Q: The site's only tryptophan stands out, a broad, flat, mostly nonpolar surface with charged residues nearby. It belongs to Immunity protein 26 from Paenibacillaceae, perhaps one domain of it, with this sequence: MGISKKNRRKIIRQGKVFYWYVNPDYDDAGKIKVHILSEDKKFIVAYEIGQVSRMGKSPYLVVIGQEFNGYSLQRTGYIRAWTPAWDDFPATPLLVGKIIDWCYSEKQEIVLVDWKGELISGV
The binder is a 67-residue minibinder, which starts as: DEEREARRMMSDLRMLFDLAKESDPEEMETVYQTFLSLRKSFGLEGVTDKRVGSLLQRIITFLAENR

Co-folded model of the target and the binder:
């Protein structure tokens, strides 16, 4: 399923243009994800909305693209990292801005999880 | 469950492929490199769903030929 440019919202952060859109995942009980991508396609992330209030675990973000500060290992791409506990329901421009800002912020420690949301040792 | 995760991964791969198809040459090169990185990451994470692997490889092959 392709993404229509008409369904993308625009936001300017970090001096760069980003687009974002929100889609339900009907295969997973209608869970809603926000995708955020930079205009140059180097930054691409996905975040499931409502993790903070619903899950028994720390929320996490999927980093699909190659641009992510504090993580530049040879195995980059499609990693899952714990995020701060944002007010993450519903998807809003404010939330999108916080996600972008955190992704580009300097971080002292990145906690990686697997597809189940469980910790991965040794990255 | 594993089936739902595989479907989510394939959905993300298709989305990324759609982005590559709408990209100019420099952007397409960036997306192509992202797919190569995904292949490496999936191998390291032990992703074994054959549909995910097959889709990823077909996309990489297509982009290598058209970038």
């Amino acid at each position: 399923m392709g993404i229509s440019k008409k369904n993308r919202r625009k936001i300017i952060r970090q001096g760069k243009v980003f687009y974002w859109y929100v889609n339900p995942d009907y295969d997973d009980a209608g869970k809603i994800k926000v995708h955020i991508l930079s205009e140059d396609k180097k930054f691409i992330v996905a975040y499931e909305i409502g993790q903070v209030s619903r899950m028994g675990k720390s929320p996490y973000l999927v980093v699909i693209g190659q641009e992510f500060n504090g993580y530049s290992l040879q195995r980059t791409g499609y990693i899952r990292a714990w995020t701060p506990a944002w007010d993450d329901f519903p998807a809003t421009p404010l939330l999108v801005g916080k996600i972008i800002d955190w992704c580009y912020s300097e971080k002292q420690e990145i906690v990686l999880v697997d597809w189940k949301g469980e910790l991965i040792s040794g990255v | 469950d594993e089936e739902r995760e595989a479907r989510r991964m394939m959905s993300d791969l298709r989305m990324l492929f759609d982005l590559a198809k709408e990209s100019d040459p420099e952007e397409m090169e960036t997306v192509y490199q992202t797919f190569l990185s995904l292949r490496k990451s999936f191998g390291l994470e032990g992703v074994t769903d054959k549909r995910v692997g097959s889709l990823l490889q077909r996309i990489i092959t297509f982009l290598a030929e058209n970038r």
What meets that tryptophan, and how far can the answers be trusted?

A: The tryptophan is target W115, and binder residues E2 and E5, on helix 1, pack against it. Further along, helix 1 reaches target strand residues such as H35 and L37, while helix 2 covers target Y78 and K41. All structures and outcomes here are computed, not measured, and real binding may differ. Each variant is compared with the parent sequence, the best design at that point.

Q: Following D18S and E27M together, how does the binder compare with the parent sequence in predicted binding?

A: It is predicted to bind far worse. In the parent sequence, helix 1's D18 hydrogen-bonds to the backbone of target G2, and helix 2's E27 forms a salt bridge with target K41. With S18 and M27 the model settles on no reliable placement, so there are no new contacts to read. Losing E27's negative charge beside a lysine may contribute, but the two mutations can't be separated. The parent sequence stays unchanged.

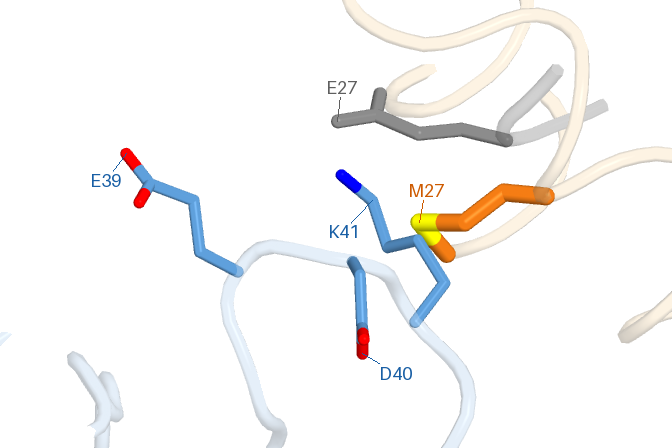
E27M, with the old side chain in gray, the new one in orange and target residues E39, D40 and K41 in blue; the variant is laid onto the earlier design's pose. These views use one predicted model apiece and draw its polar contacts as dashes; some don't hold up in repeat predictions, and the text doesn't count them.

Q: L19 sits on helix 1 against target L37 and K41. Would the binder be expected to bind better or worse after L19I?

A: Better, by prediction. I19 keeps both contacts and adds target I44. Isoleucine is the same size as leucine but branches closer to the backbone, which probably suits this nonpolar patch. Elsewhere, D1 and R4 now pack on W115 while E2 no longer does, so the gain may not be entirely local. L19I is carried forward into the parent sequence.

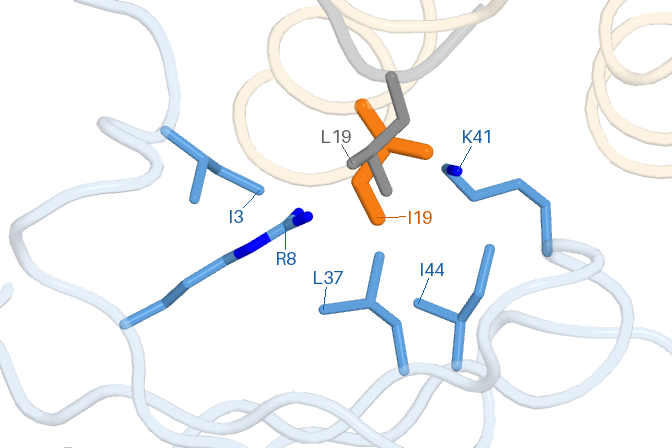
L19I beside target residues I3, R8, L37, K41 and I44.

Q: F42, on helix 2, packs on target Y78. Is F42I predicted to be favourable or unfavourable for binding?

A: Neither; it looks neutral in the prediction. I42 loses steady contact with Y78, as might be expected when a flat ring gives way to a smaller side chain. Meanwhile R4 swaps its contacts with W115 for a salt bridge with target D28, which may offset the loss. The parent sequence keeps F42.

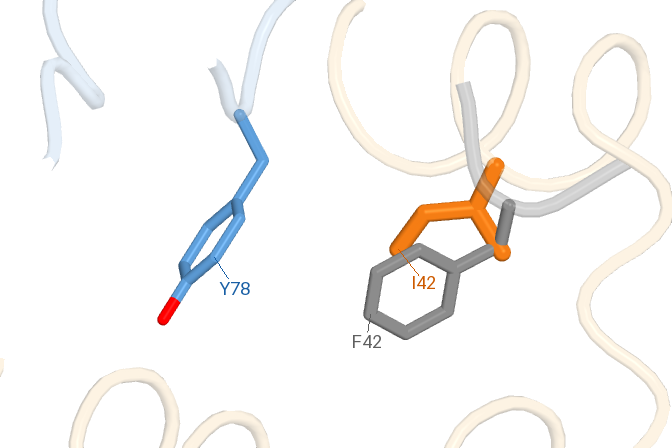
F42I beside target residue Y78.

Q: L38 is F42's neighbour one turn earlier on helix 2, and also packs on Y78. Do L38Y and F42Y together weaken or strengthen the predicted grip on the target?

A: They weaken it greatly, according to the model. Y38 still packs on Y78, but Y42 has no steady contact, and helix 1 loses M15's contact with I44 and I19's with L37. Two added hydroxyl groups, one on a bulkier side chain at 38, may disturb a mostly nonpolar fit. The pair doesn't show which mutation matters more. Both are dropped.

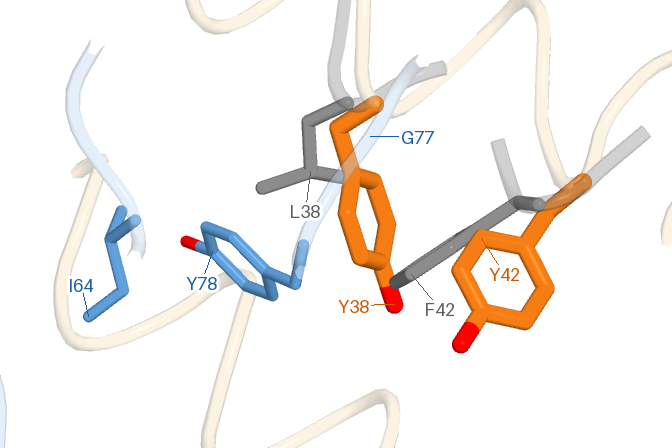
L38Y and F42Y beside target residues I64, G77 and Y78.

Q: Back to the tryptophan: E5 packs on W115 from helix 1. Is E5M a predicted upgrade?

A: No, more of a sidegrade: predicted binding is about the same. M5 still packs on W115. Methionine is about as long as glutamate, so it can plausibly cover the same surface without the charge. D18 and E22 lose some contacts with target G2 and I3, at no clear cost. E5 stays in the parent sequence.

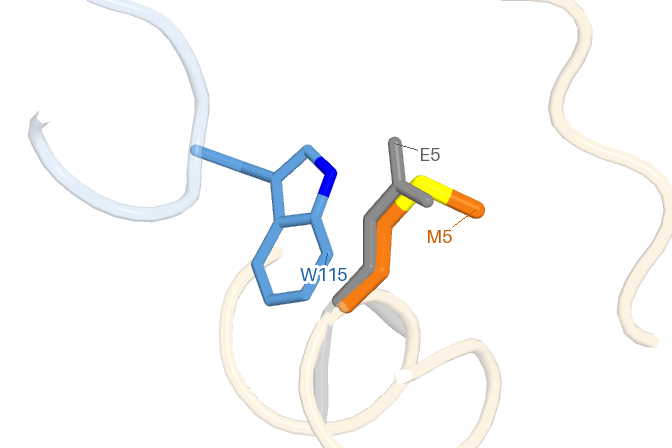
E5M beside target residue W115.

Q: S11, on helix 1, hydrogen-bonds to target D25. Following S11E, how does the binder compare with the parent sequence?

A: Its predicted binding is comparable. The hydrogen bond is replaced by a glutamate close to D25, and like charges repel. However, the whole pose shifts, giving R4 a salt bridge with target D28 and E5 one with target R80. Those new charge pairs may pay for the clash. S11 is kept.

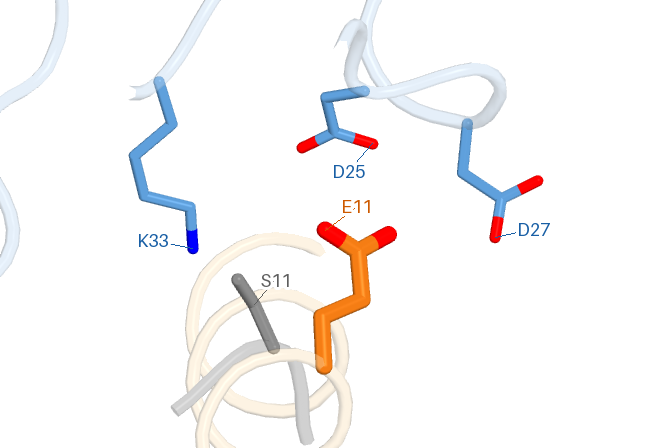
S11E beside target residues D25, D27 and K33.

Q: K21 on helix 1 has no steady target contact, and Q33 on helix 2 only grazes target Q66. Would the binder be expected to bind better or worse after K21I and Q33K together?

A: Far worse, by prediction. Neither new side chain makes a steady target contact. E22 loses a hydrogen bond to the backbone of target I3 and S41 its packing on Y78, while L16 gains packing on I64. These modest changes don't explain so large a drop, and the pair leaves open which mutation is responsible. Neither is retained.

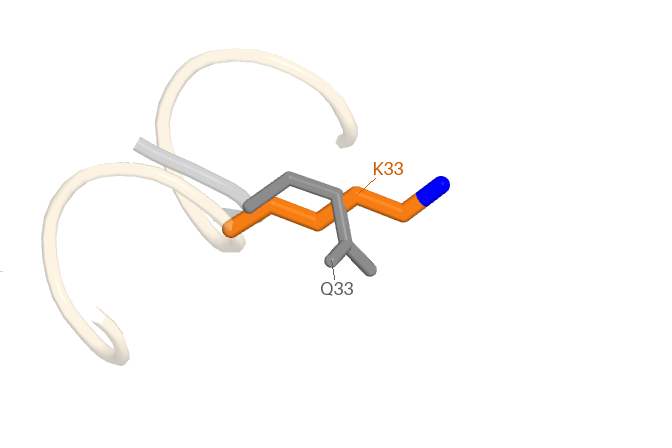
Q33K, with no target residue close enough to be drawn.

Q: What about a much smaller side chain against W115? Is E5A predicted to be favourable or unfavourable?

A: Unfavourable: predicted binding is worse. A5 still touches W115, but alanine is a single methyl group and presumably covers far less of the ring system than glutamate or methionine. D1 also loses its packing on the same tryptophan. E5 remains.

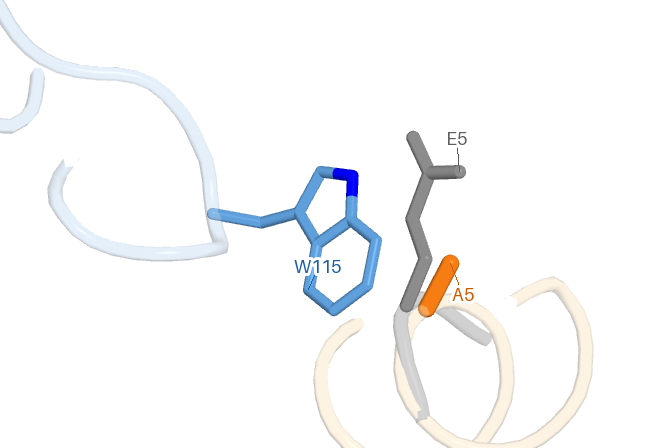
E5A beside target residue W115.

Q: L38 can be tested alone, too. Does L38A weaken or strengthen the predicted grip?

A: It weakens it greatly in the model. A38 still packs on Y78, but the pose shifts: R8 loses its packing on target D28 and ends up near the like-charged R80, and M15 comes away from I44. Alanine probably leaves too little nonpolar bulk here to hold helix 2 in place. L38 is restored.

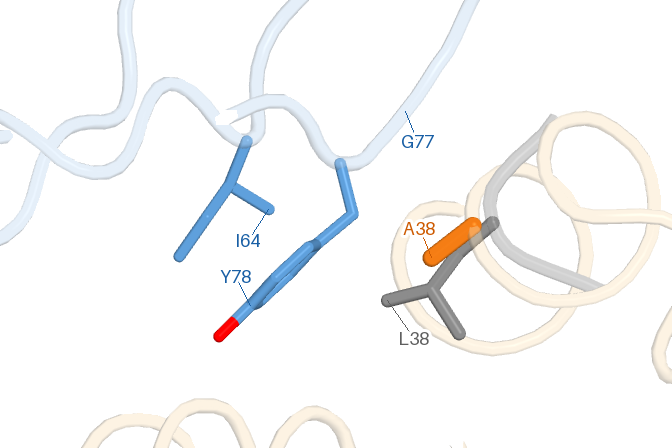
L38A beside target residues I64, G77 and Y78.

Q: E45, towards the end of helix 2, forms a salt bridge with target R75. Is E45Y a predicted upgrade?

A: No, a sidegrade; the model rates it about the same. Y45 gives up the salt bridge and packs on target I79 instead, so nonpolar contact may stand in for charge pairing. The pose shifts as well, with R4 moving from W115 to a salt bridge with D28. E45 is kept.

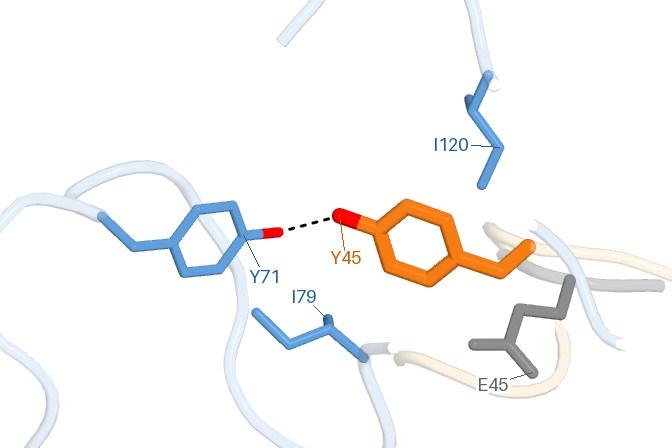
E45Y beside target residues Y71, I79 and I120, with the old binder laid onto the new pose.

Q: Following L16R and E45L together, how does the binder compare? L16 is on helix 1, lightly touching target I44 and I64.

A: It is predicted to bind far worse, and the model finds no dependable pose. A likely contributor is R16, which puts a long, charged side chain next to two isoleucines. L45 also gives up the salt bridge with R75, though, and the pair doesn't divide the blame. Both are discarded.

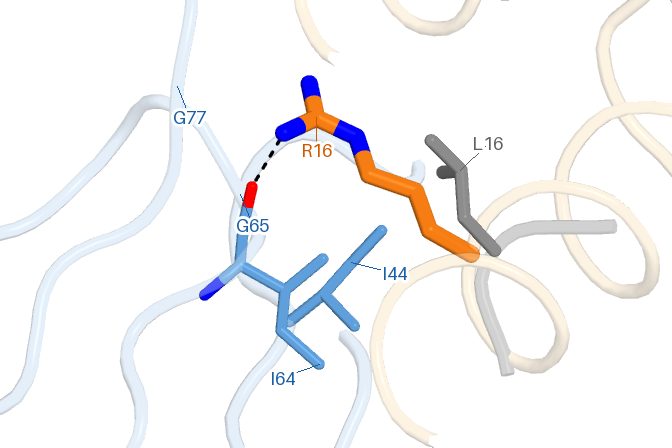
L16R beside target residues I44, I64, G65 and G77.

Q: Would the binder be expected to bind better or worse after E5N, which puts a short, polar side chain against W115?

A: Far worse, by prediction. N5 still packs on W115, but it is shorter than glutamate or methionine, and its polar amide probably suits the tryptophan's nonpolar face poorly. M15 also loses contact with I44. The parent sequence still has E5.

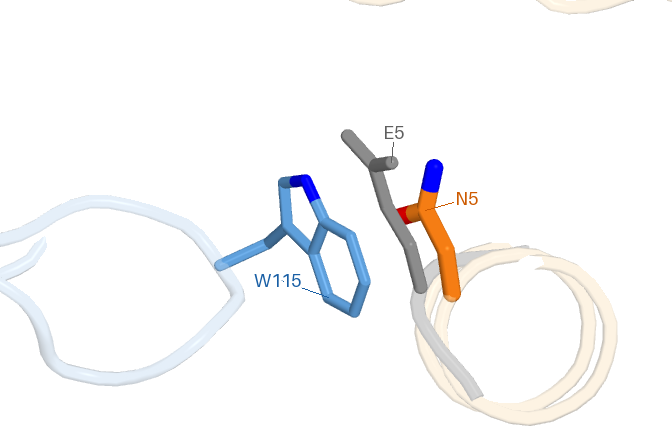
E5N beside target residue W115.

Q: On helix 2, T34 packs on target I64 and L38 on Y78. Are T34I and L38M together predicted to be favourable or unfavourable?

A: Favourable: predicted binding is better. I34 keeps I64 and adds target G65 and Q66, while M38 keeps Y78 and adds I64. More nonpolar surface around I64 is a plausible reason, though the gain belongs to the pair and can't be assigned to either one. Both mutations join L19I in the parent sequence.

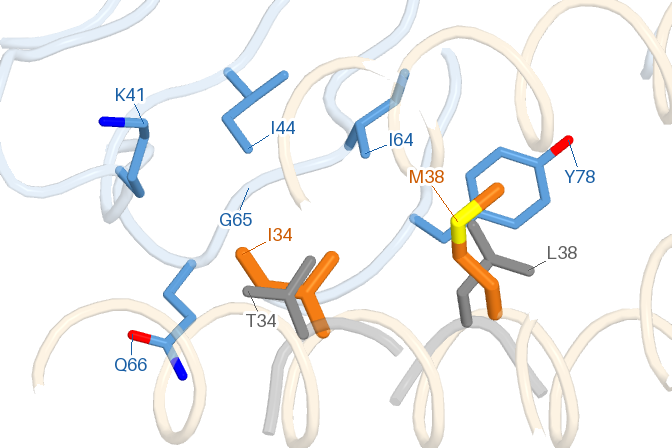
T34I and L38M beside target residues K41, I44, I64, G65, Q66 and Y78.

Q: M15, in the middle of helix 1, packs on target H35, I44 and I64. Does M15Y weaken or strengthen the predicted grip?

A: It strengthens it, according to the model. Y15 keeps all three contacts, adds V45 and A46, and hydrogen-bonds to the backbone of target I36 and V45. Tyrosine probably suits this spot because it combines a broad ring with a polar hydroxyl group. M15Y is carried forward.

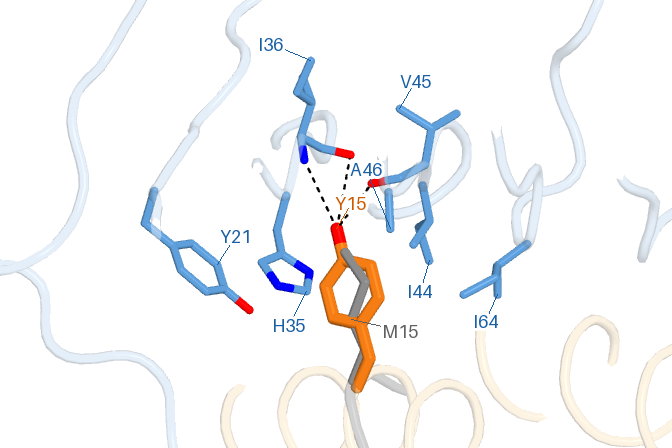
M15Y beside target residues Y21, H35, I36, I44, V45, A46 and I64.

Q: D18 now only grazes target M1, G2 and I3. Is D18Q a predicted upgrade?

A: No, a sidegrade, with predicted binding about the same. Q18 only brushes I3. A side chain with so little contact probably has little to lose. D18 stays.

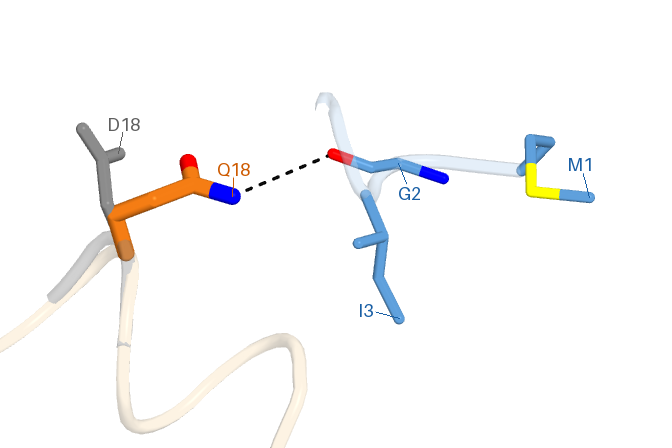
D18Q beside target residues M1, G2 and I3.

Q: And following D18V, which places a nonpolar side chain there?

A: Predicted binding is again comparable. V18 lightly touches target R8 instead of M1, G2 and I3. As with glutamine, the contact is slight before and after, which fits the flat result. D18 is retained.

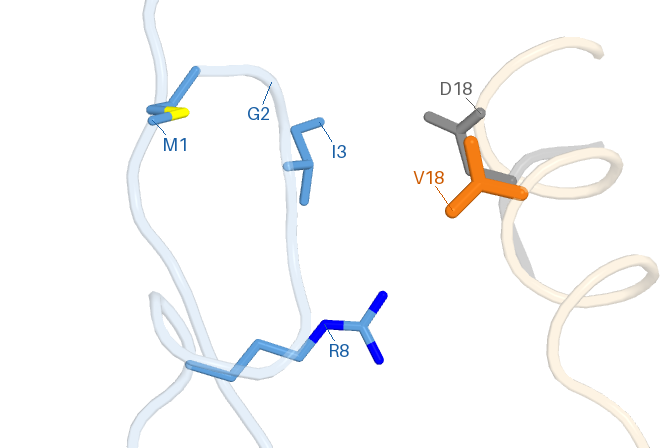
D18V beside target residues M1, G2, I3 and R8.

Q: Which design comes out best overall?

A: The one carrying L19I, T34I, L38M and M15Y, predicted to bind far better than the start, with a confident modelled interface. Its sequence is: DEEREARRMMSDLRYLFDIAKESDPEEMETVYQIFLSMRKSFGLEGVTDKRVGSLLQRIITFLAENR

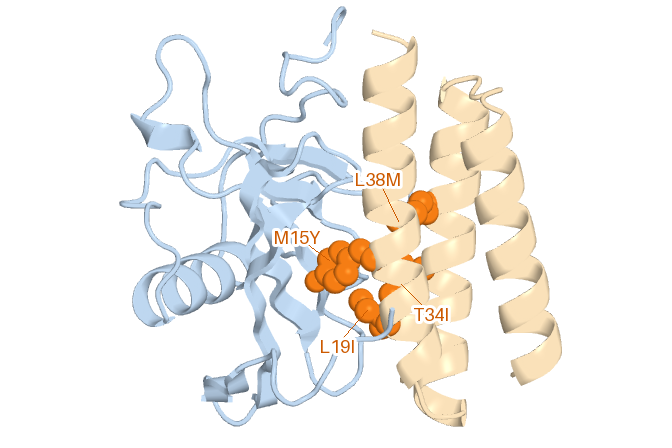
The whole final complex, with the target in pale blue, the binder in pale orange and the side chains that differ from the start as orange spheres.

Q: So what does this target want from a binder?

A: The predictions favor a nonpolar centre with charge pairs around it. On helix 1, position 15 favors tyrosine over methionine, and 19 favors isoleucine over leucine. Position 5 needs length against W115: glutamate and methionine do equally well, alanine and asparagine worse. On helix 2, position 38 needs more bulk than alanine; methionine there, paired with isoleucine at 34, is favored.

Around this core, binder R8 pairs with target D28, R14 with D27, E22 with R8 and E27 with K41. These pairs match the target's charges, though only E27 was changed, and never alone. Positions 11, 18 and 45 tolerate some single changes, as does 42, where isoleucine matches phenylalanine.

The predictions advise against trimming 5 or 38. They also urge caution over arginine at 16, tyrosines at 38 and 42 together, and the K21I and Q33K pair, though in each case the mutations were tested only in combination.